Design review of a minibinder against the signal recognition particle 19 kDa protein

The starting design is a 73-residue helical minibinder that lays its first two helices against the signal recognition particle 19 kDa protein of Methanomicrobiales.

Target sequence: MEKGLILYPCYFDAKLMRKEGRRVPKEQAVFAPATPDIERALASCGVKYRREKKSHPSWWWKHEGRVIAECEGPKTELLSKVASELKKISPKTPPRK

Starting design: SELVEEHREFFEDLVYDDRDKPEEALEIMLTNYNRYRAYMKEKGASEEDMREFERVMEEYLRKVMELIRRKNQ

In silico complex, binder last:
């Protein structure tokens, strides 16, 4: 697609079920993913990106926005690469409370 | 309307974004149907907008069912 691949934070959220928007296996997901984390992950993969204000329709009230990866699929492969990088730059920490 | 077109874009991405399990896209659409409608109503969608949304929803449900049918061949 000439617009690139759409990435929403919920795709990588370990606290969500797949029917709630998670796209990667739970073991590949991270705690509290955010658009800045996705941007850093894409940069680590050498993939250009841009931020957009549109939020996921199921989670519109969070106003999280989305990231457009300027590459051509497959999207499933990109999601796996991004998830791997997210774990490196957003390591799990114990809940503060 | 603009609200309907936002959902059309979202469904297009959901159904055709190189998903290895089109059944999952179907489950997502059905599971989150009420959230989509709640968003539309919260933003002031008219009855006409809601009917247009239902038509778009039906259009993409048919599209995802076709992908599932082709996968099962």
């Amino acid at each position: 697609m000439e617009k690139g691949l759409i990435l929403y934070p919920c795709y990588f959220d370990a606290k969500l079920m797949r029917k709630e928007g998670r796209r990667v296996p739970k073991e590949q997901a991270v705690f509290a993913p955010a658009t800045p984390d996705i941007e850093r992950a894409l940069a680590s993969c050498g993939v250009k990106y841009r931020r957009e204000k549109k939020s996921h329709p199921s989670w519109w009230w969070k106003h999280e926005g989305r990231v457009i990866a300027e590459c051509e699929g497959p999207k499933t492969e990109l999601l796996s690469k991004v998830a791997s990088e997210l774990k490196k730059i957003s390591p799990k920490t114990p809940p503060r409370k | 309307s603009e609200l309907v077109e936002e959902h059309r874009e979202f469904f297009e991405d959901l159904v055709y974004d190189d998903r290895d399990k089109p059944e999952e896209a179907l489950e997502i659409m059905l599971t989150n149907y009420n959230r989509y409608r709640a968003y539309m109503k919260e933003k002031g969608a008219s009855e006409e907008d809601m009917r247009e949304f239902e038509r778009v929803m039906e259009e993409y449900l048919r599209k995802v069912m076709e992908l599932i049918r082709r996968k099962n061949q």

All structures here are modeled, and the effects on binding are computed estimates with no experimental test behind them.

On binder helix 1, Glu9 forms salt bridges with target Lys54 and Arg66, and Phe10 rests against target Tyr8, His56 and Pro57. Binder Asp13 touches target Ile6, hydrogen-bonds to target Tyr11 and, like binder Asp17, pairs with target Lys75.

On binder helix 2, Glu24 pairs with target Arg18, while Glu27, Ile28 and Thr31 gather around target Lys19. Binder Asn32 hydrogen-bonds to the target's Lys19 backbone and Ser58. Farther along, binder Arg35, Tyr36, Tyr39 and Glu42 cover the target from Pro57 to Trp60.

Every substitution is in the binder. Each variant is built on and compared with the reference, initially the starting design, and its substitutions are carried forward only if predicted binding improves.

1. Computationally, the binder carrying Arg35→Tyr binds unfavorably compared with the reference. Arg35, on helix 2, lies against target Ser58 and Trp59, and with tyrosine there the binder cannot be placed reliably. A rigid ring may be a poor substitute for a long, flexible, charged side chain along this loop.

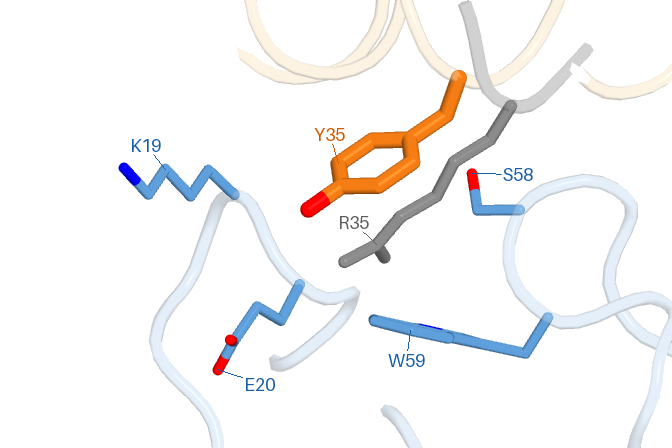
Arg35→Tyr, with the old side chain in gray, the new one in orange, and target Lys19, Glu20, Ser58 and Trp59 in blue. Dashes in these pictures mark polar contacts in a single prediction; the text counts only contacts that most of the models share.

2. In the modeled complex, Glu24→Tyr is an affinity-neutral change. The salt bridge from helix 2 to target Arg18 gives way to a glancing contact, and binder Asp13 loses its hydrogen bond to target Tyr11. That salt bridge seems dispensable, but with no gain the reference keeps Glu24.

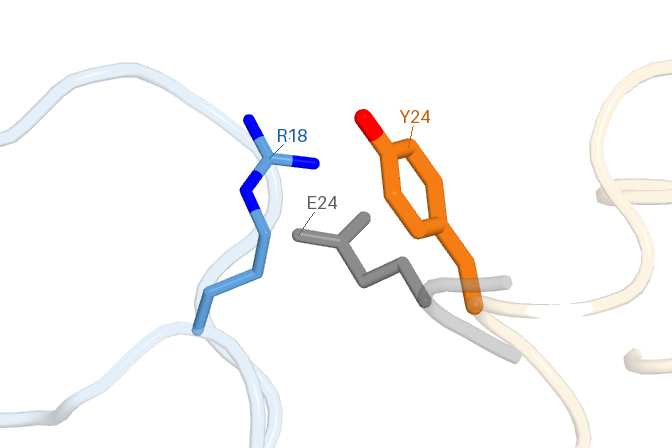
Glu24→Tyr beside target Arg18.

3. With Asp13→Val, the binder is predicted to bind the target less tightly. Valine could in principle keep the contact with target Ile6, but it can neither hydrogen-bond to target Tyr11 nor pair with target Lys75. No dependable binding mode emerges, which suggests that the polar contacts matter at this helix 1 position.

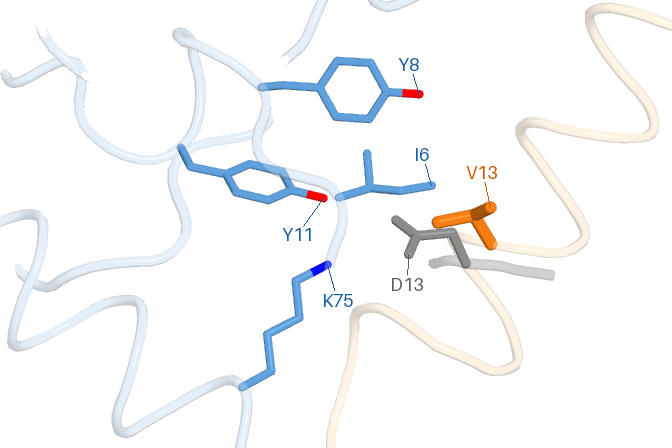
Asp13→Val among target Ile6, Tyr8, Tyr11 and Lys75.

4. What His7→Asp + Asp13→Phe does to predicted binding is reduce it. In the reference, binder His7 only brushes target Pro57, whereas binder Asp13 makes polar contacts that a phenyl ring cannot supply. The variant's placement is uncertain. Losing Asp13 is a plausible cause, although the two helix 1 substitutions are not separated.

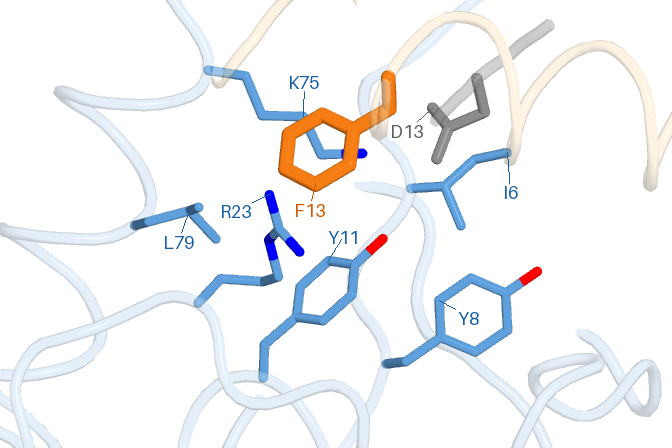
Asp13→Phe with target residues including Ile6, Tyr11, Arg23 and Lys75.

5. If Phe10→Ala + Ile28→Val is made, the binder is expected to bind worse. Alanine removes the ring that meets target Tyr8, His56 and Pro57, and valine shortens the side chain next to target Lys19. The complex is no longer well defined, perhaps because packing thins on both helices, but neither substitution can be blamed alone.

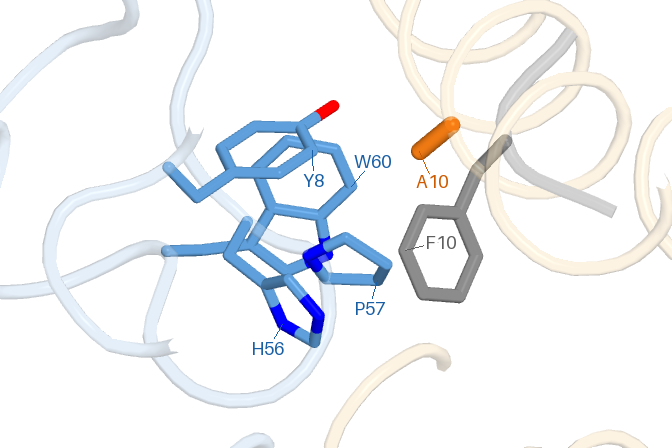
Phe10→Ala facing target Tyr8, His56, Pro57 and Trp60.

6. The binder carrying Asp13→Ser compares unfavorably with the reference in computed binding. Serine is polar, but it is shorter than aspartate and has no charge to offer target Lys75, and the binder finds no clear position. Taken with the valine result, this suggests a need for the carboxylate itself.

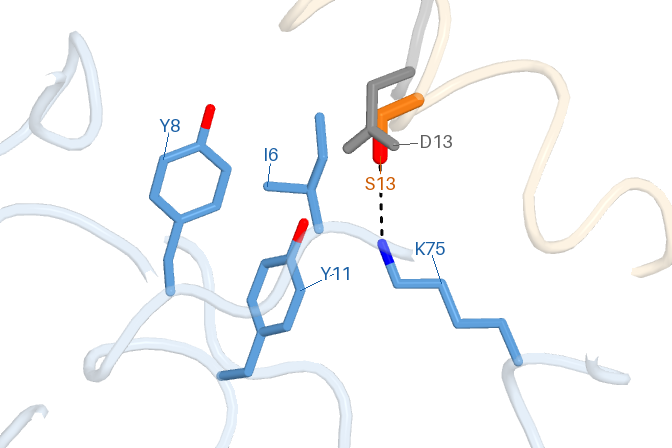
Asp13→Ser among target Ile6, Tyr8, Tyr11 and Lys75.

7. For the binder in complex with the target, Arg35→Val + Tyr36→Asn is predicted to be an affinity-reducing change. The original helix 2 neighbors together cover target Pro57, Ser58 and Trp59. Shorter side chains probably cover less of this loop, though there is no trustworthy structure to confirm it and their separate effects are unknown.

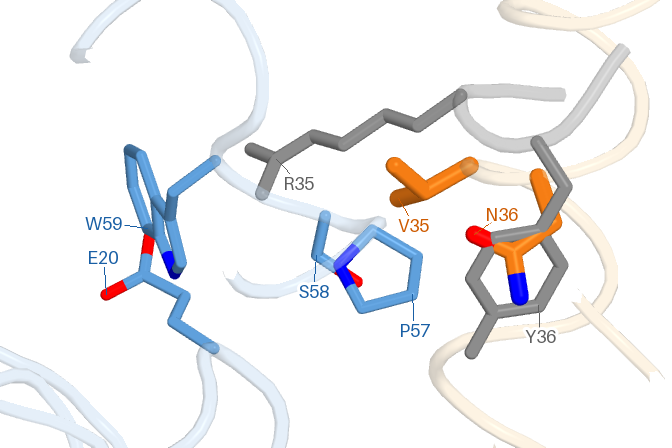
Arg35→Val + Tyr36→Asn near target Glu20, Pro57, Ser58 and Trp59.

8. With Ile28→Tyr, the modeled binder appears to hold the target less tightly. Isoleucine sits against target Lys19, whereas the tyrosine variant has no settled arrangement. A large aromatic ring may be hard to fit between helix 2 and this target loop.

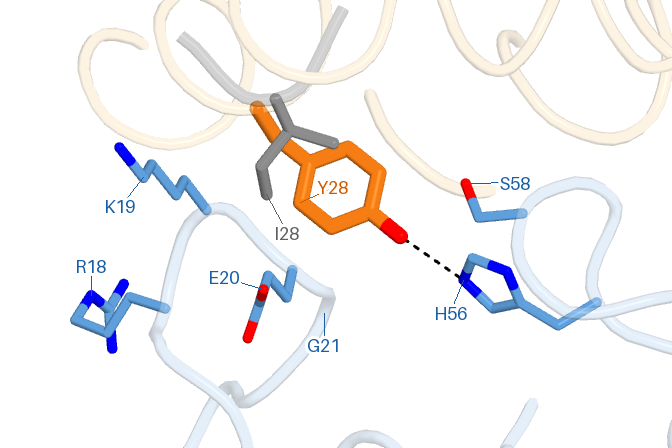
Ile28→Tyr with target Arg18 through Gly21, His56 and Ser58.

9. The computed effect of Glu9→Gln + Arg19→Gln is to reduce binding. Glutamine keeps roughly the shape of binder Glu9 but lacks the charge that pairs with target Lys54 and Arg66. Binder Arg19 lies in a loop without a persistent target contact. The variant docks ambiguously, and lost charge pairing is the likelier explanation, though the loop substitution may contribute.

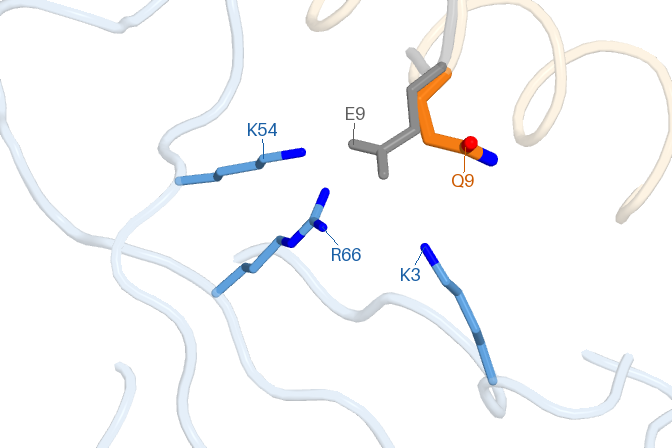
Glu9→Gln, with the variant laid onto the earlier design's pose, near target Lys3, Lys54 and Arg66.

10. If Glu24→Lys is made, the prediction is that the binder will bind worse. The acid that pairs with target Arg18 becomes a positive side chain, and no reliable complex results. Since uncharged tyrosine is tolerated here, repulsion from that arginine is a better explanation than loss of the salt bridge alone.

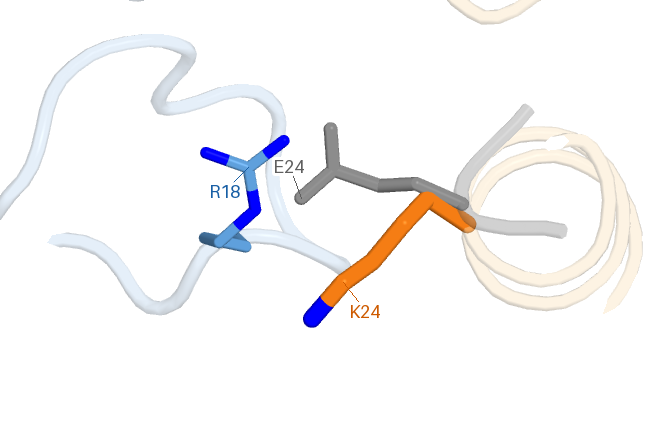
Glu24→Lys beside target Arg18.

11. Computationally, the binder carrying Asn34→Tyr binds less favorably than the reference. Asn34 is on helix 2 but makes no lasting contact with the target, and the variant cannot be positioned with confidence. The contacts do not explain this result.

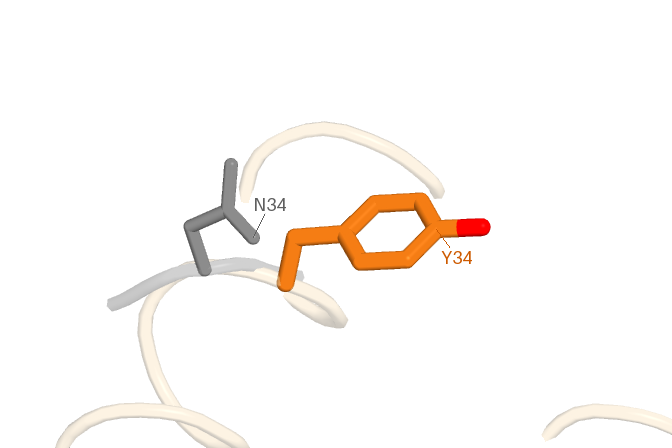
Asn34→Tyr, with no target residue close enough to be drawn.

12. Asp17→Gln + Ile28→Trp is modeled as an affinity-reducing change. Glutamine cannot keep the salt bridge from helix 1 to target Lys75, and tryptophan brings much more bulk to the site beside target Lys19. The binding mode becomes unclear. Either substitution could be responsible, and crowding would agree with the tyrosine result at binder position 28.

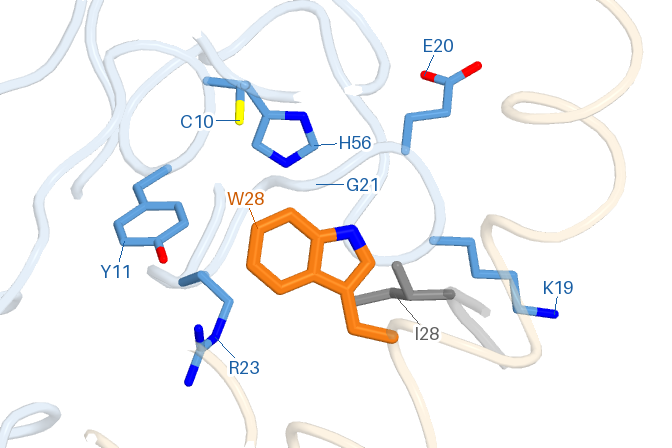
Ile28→Trp with target residues including Tyr11, Lys19, Arg23 and His56.

13. With Glu24→Tyr + Met57→Phe, the binder is predicted to bind about as tightly as the reference, and neither substitution is kept. Tyr24 gives up the pairing with target Arg18, and binder position 57, on helix 3, has no steady partner before or after. Binder Asp13 also loses its polar links to target Tyr11 and Lys75, and binder Ile28 leaves target Lys19. The contacts do not show why these losses are tolerated.

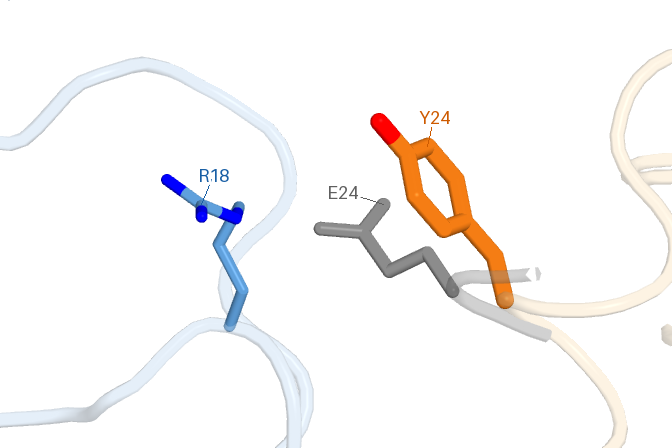
Glu24→Tyr in the paired variant, with target Arg18.

14. What Ile28→Glu does to predicted binding is improve it, and this variant becomes the reference. Glutamate lies against target Lys19 just as isoleucine does, so the contacts alone do not account for the gain. A reasonable inference is that a flexible, negative side chain suits a target loop carrying Arg18, Lys19, Arg22 and Arg23.

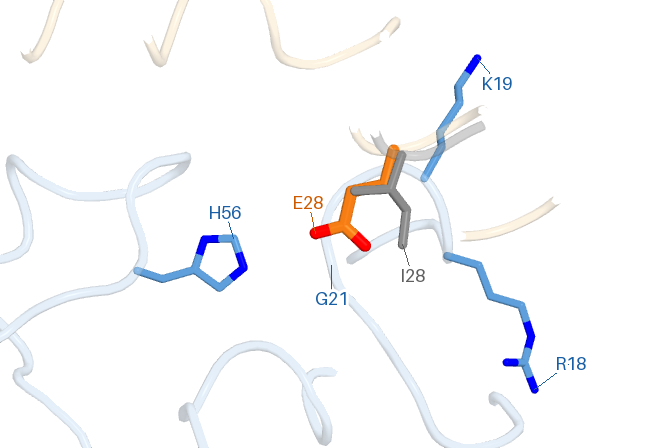
Ile28→Glu near target Arg18, Lys19, Gly21 and His56.

15. If Phe10→Met is made, the binder is expected to bind worse than the Glu28 reference. Methionine still reaches target His56 and Pro57 but loses target Tyr8. Binder Tyr39 gains contact with target Pro57, while binder Asp18 and Arg35 lose hydrogen bonds to the target backbone at Lys75 and Ser58, respectively. Binder Arg35 also parts from target Trp61. The broad phenyl ring may both fill its site and steady the surrounding interface.

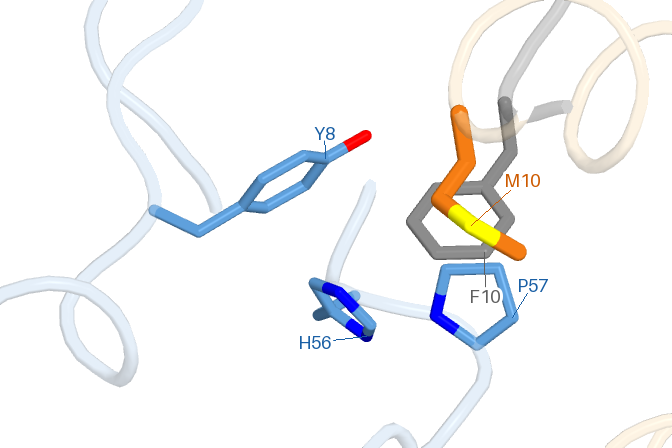
Phe10→Met facing target Tyr8, His56 and Pro57.

16. Computationally, the binder carrying Glu24→Tyr + Tyr39→Val binds far more favorably than the reference and replaces it, with Glu28 retained. The binder shifts on the target. Its position 24 trades the salt bridge with target Arg18 for contact with target Thr76, and its position 39 moves from target Trp60 to Ser58. Binder Asp13 exchanges target Tyr11 and Lys75 for a salt bridge with target Arg66, which binder Glu9 releases. Binder Tyr16 and Asp17 gain contacts with target Lys3 and Leu5, respectively. The smaller valine may permit a seating in which Tyr24 becomes useful, but neither substitution is tested alone on this reference, so the credit belongs to the pair.

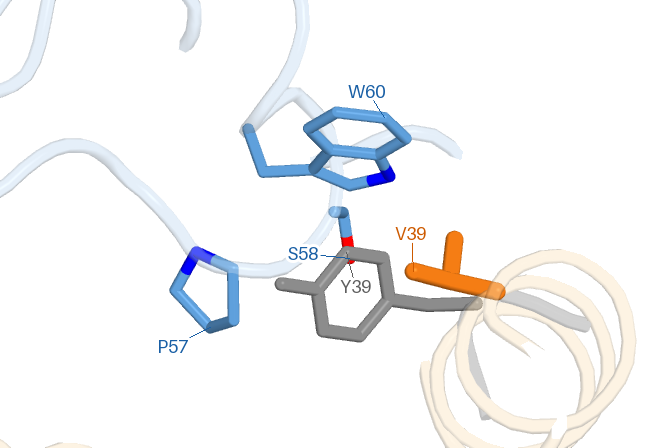
Tyr39→Val, with the old binder laid onto the new pose, near target Pro57, Ser58 and Trp60.

17. In the modeled complex, Thr31→Lys is an affinity-reducing change. In the shifted reference, this helix 2 threonine touches target Arg18 and Lys19, and lysine keeps only the latter. The lost packing and an added positive charge beside a basic loop could both contribute.

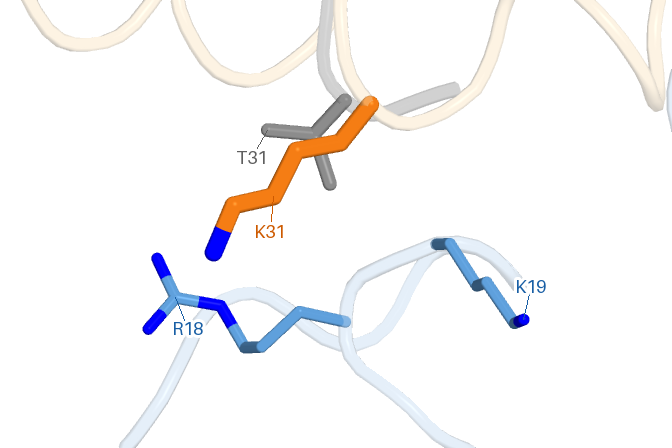
Thr31→Lys beside target Arg18 and Lys19.

18. With Asp13→Ile, the binder is predicted to bind less tightly. Isoleucine preserves contact with target Ile6 but forfeits the salt bridges to target Lys3 and Arg66, and binder Tyr16 also loses touch with that lysine. The acid seems to matter in both seatings, even though its partners differ.

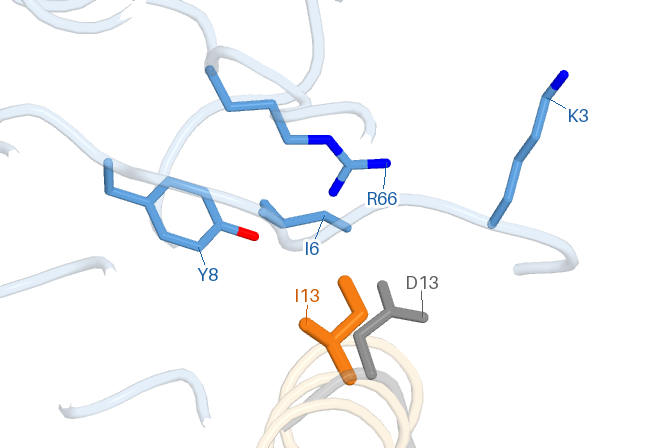
Asp13→Ile among target Lys3, Ile6, Tyr8 and Arg66.

19. What Asp17→Arg does to computed binding is reduce it sharply. Aspartate touches target Leu5, hydrogen-bonds to the backbone of target Ile6 and pairs with target Lys75. Arginine gives up these contacts and puts a positive charge near that lysine, which probably explains the large penalty. Elsewhere, binder Tyr16 and Arg35 lose target Lys3 and Glu20, respectively, and a new salt bridge from binder Glu28 to target Arg23 does not compensate.

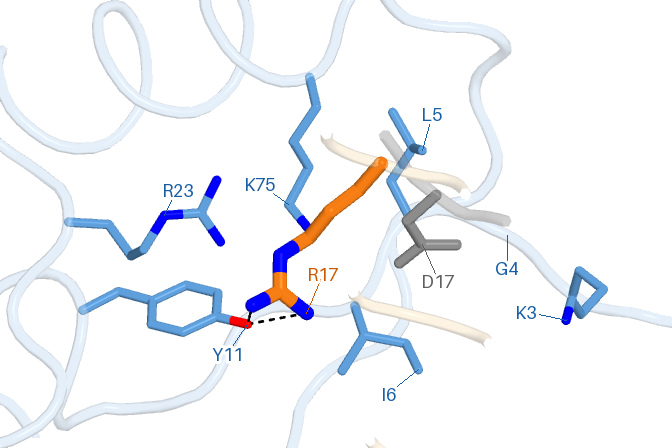
Asp17→Arg with target residues including Leu5, Ile6, Arg23 and Lys75.

The best design overall is variant 16, which carries Glu24→Tyr + Ile28→Glu + Tyr39→Val. It is predicted to bind far better than the starting design, and its interface is modeled with confidence.

Final design: SELVEEHREFFEDLVYDDRDKPEYALEEMLTNYNRYRAVMKEKGASEEDMREFERVMEEYLRKVMELIRRKNQ

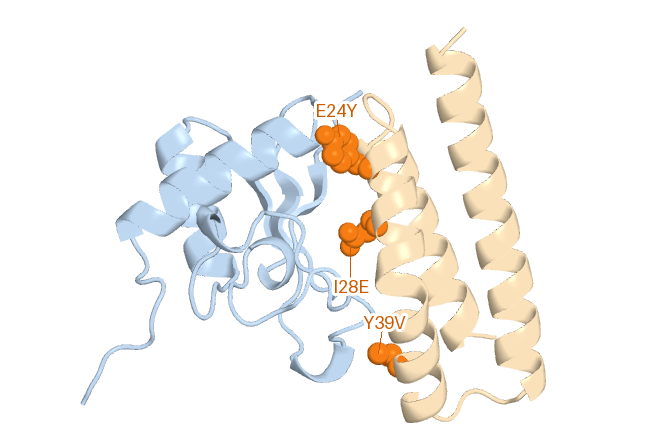
The whole final complex, with the target in pale blue, the binder in pale orange, and the side chains that differ from the start as orange spheres.

The predictions favor an acidic binder face against this basic target surface. On helix 1, they most clearly support Asp13 toward target Lys3 and Arg66, Asp17 toward the target's Lys75 and Ile6 backbone, and the aromatic Phe10 against target Tyr8, His56 and Pro57. Binder Glu9 pairs with target Lys54, though its value is tested only alongside another substitution.

On helix 2, they favor Glu28, which pairs with target Arg18 in the final complex, and the compact Thr31 against target Arg18 and Lys19. The long Arg35 is preferred along target Glu20, Ser58 and Trp59, and Tyr24 and Val39 are favored together, meeting target Thr76 and Ser58. Binder Glu27 and Asn32 add a salt bridge and backbone hydrogen bonds at the target's Arg18 loop, but neither is varied.

The predictions argue against positive charge at binder positions 17, 24 and 31, uncharged replacements for Asp13, removal of the Phe10 ring, and bulky aromatics at positions 28, 34 and 35.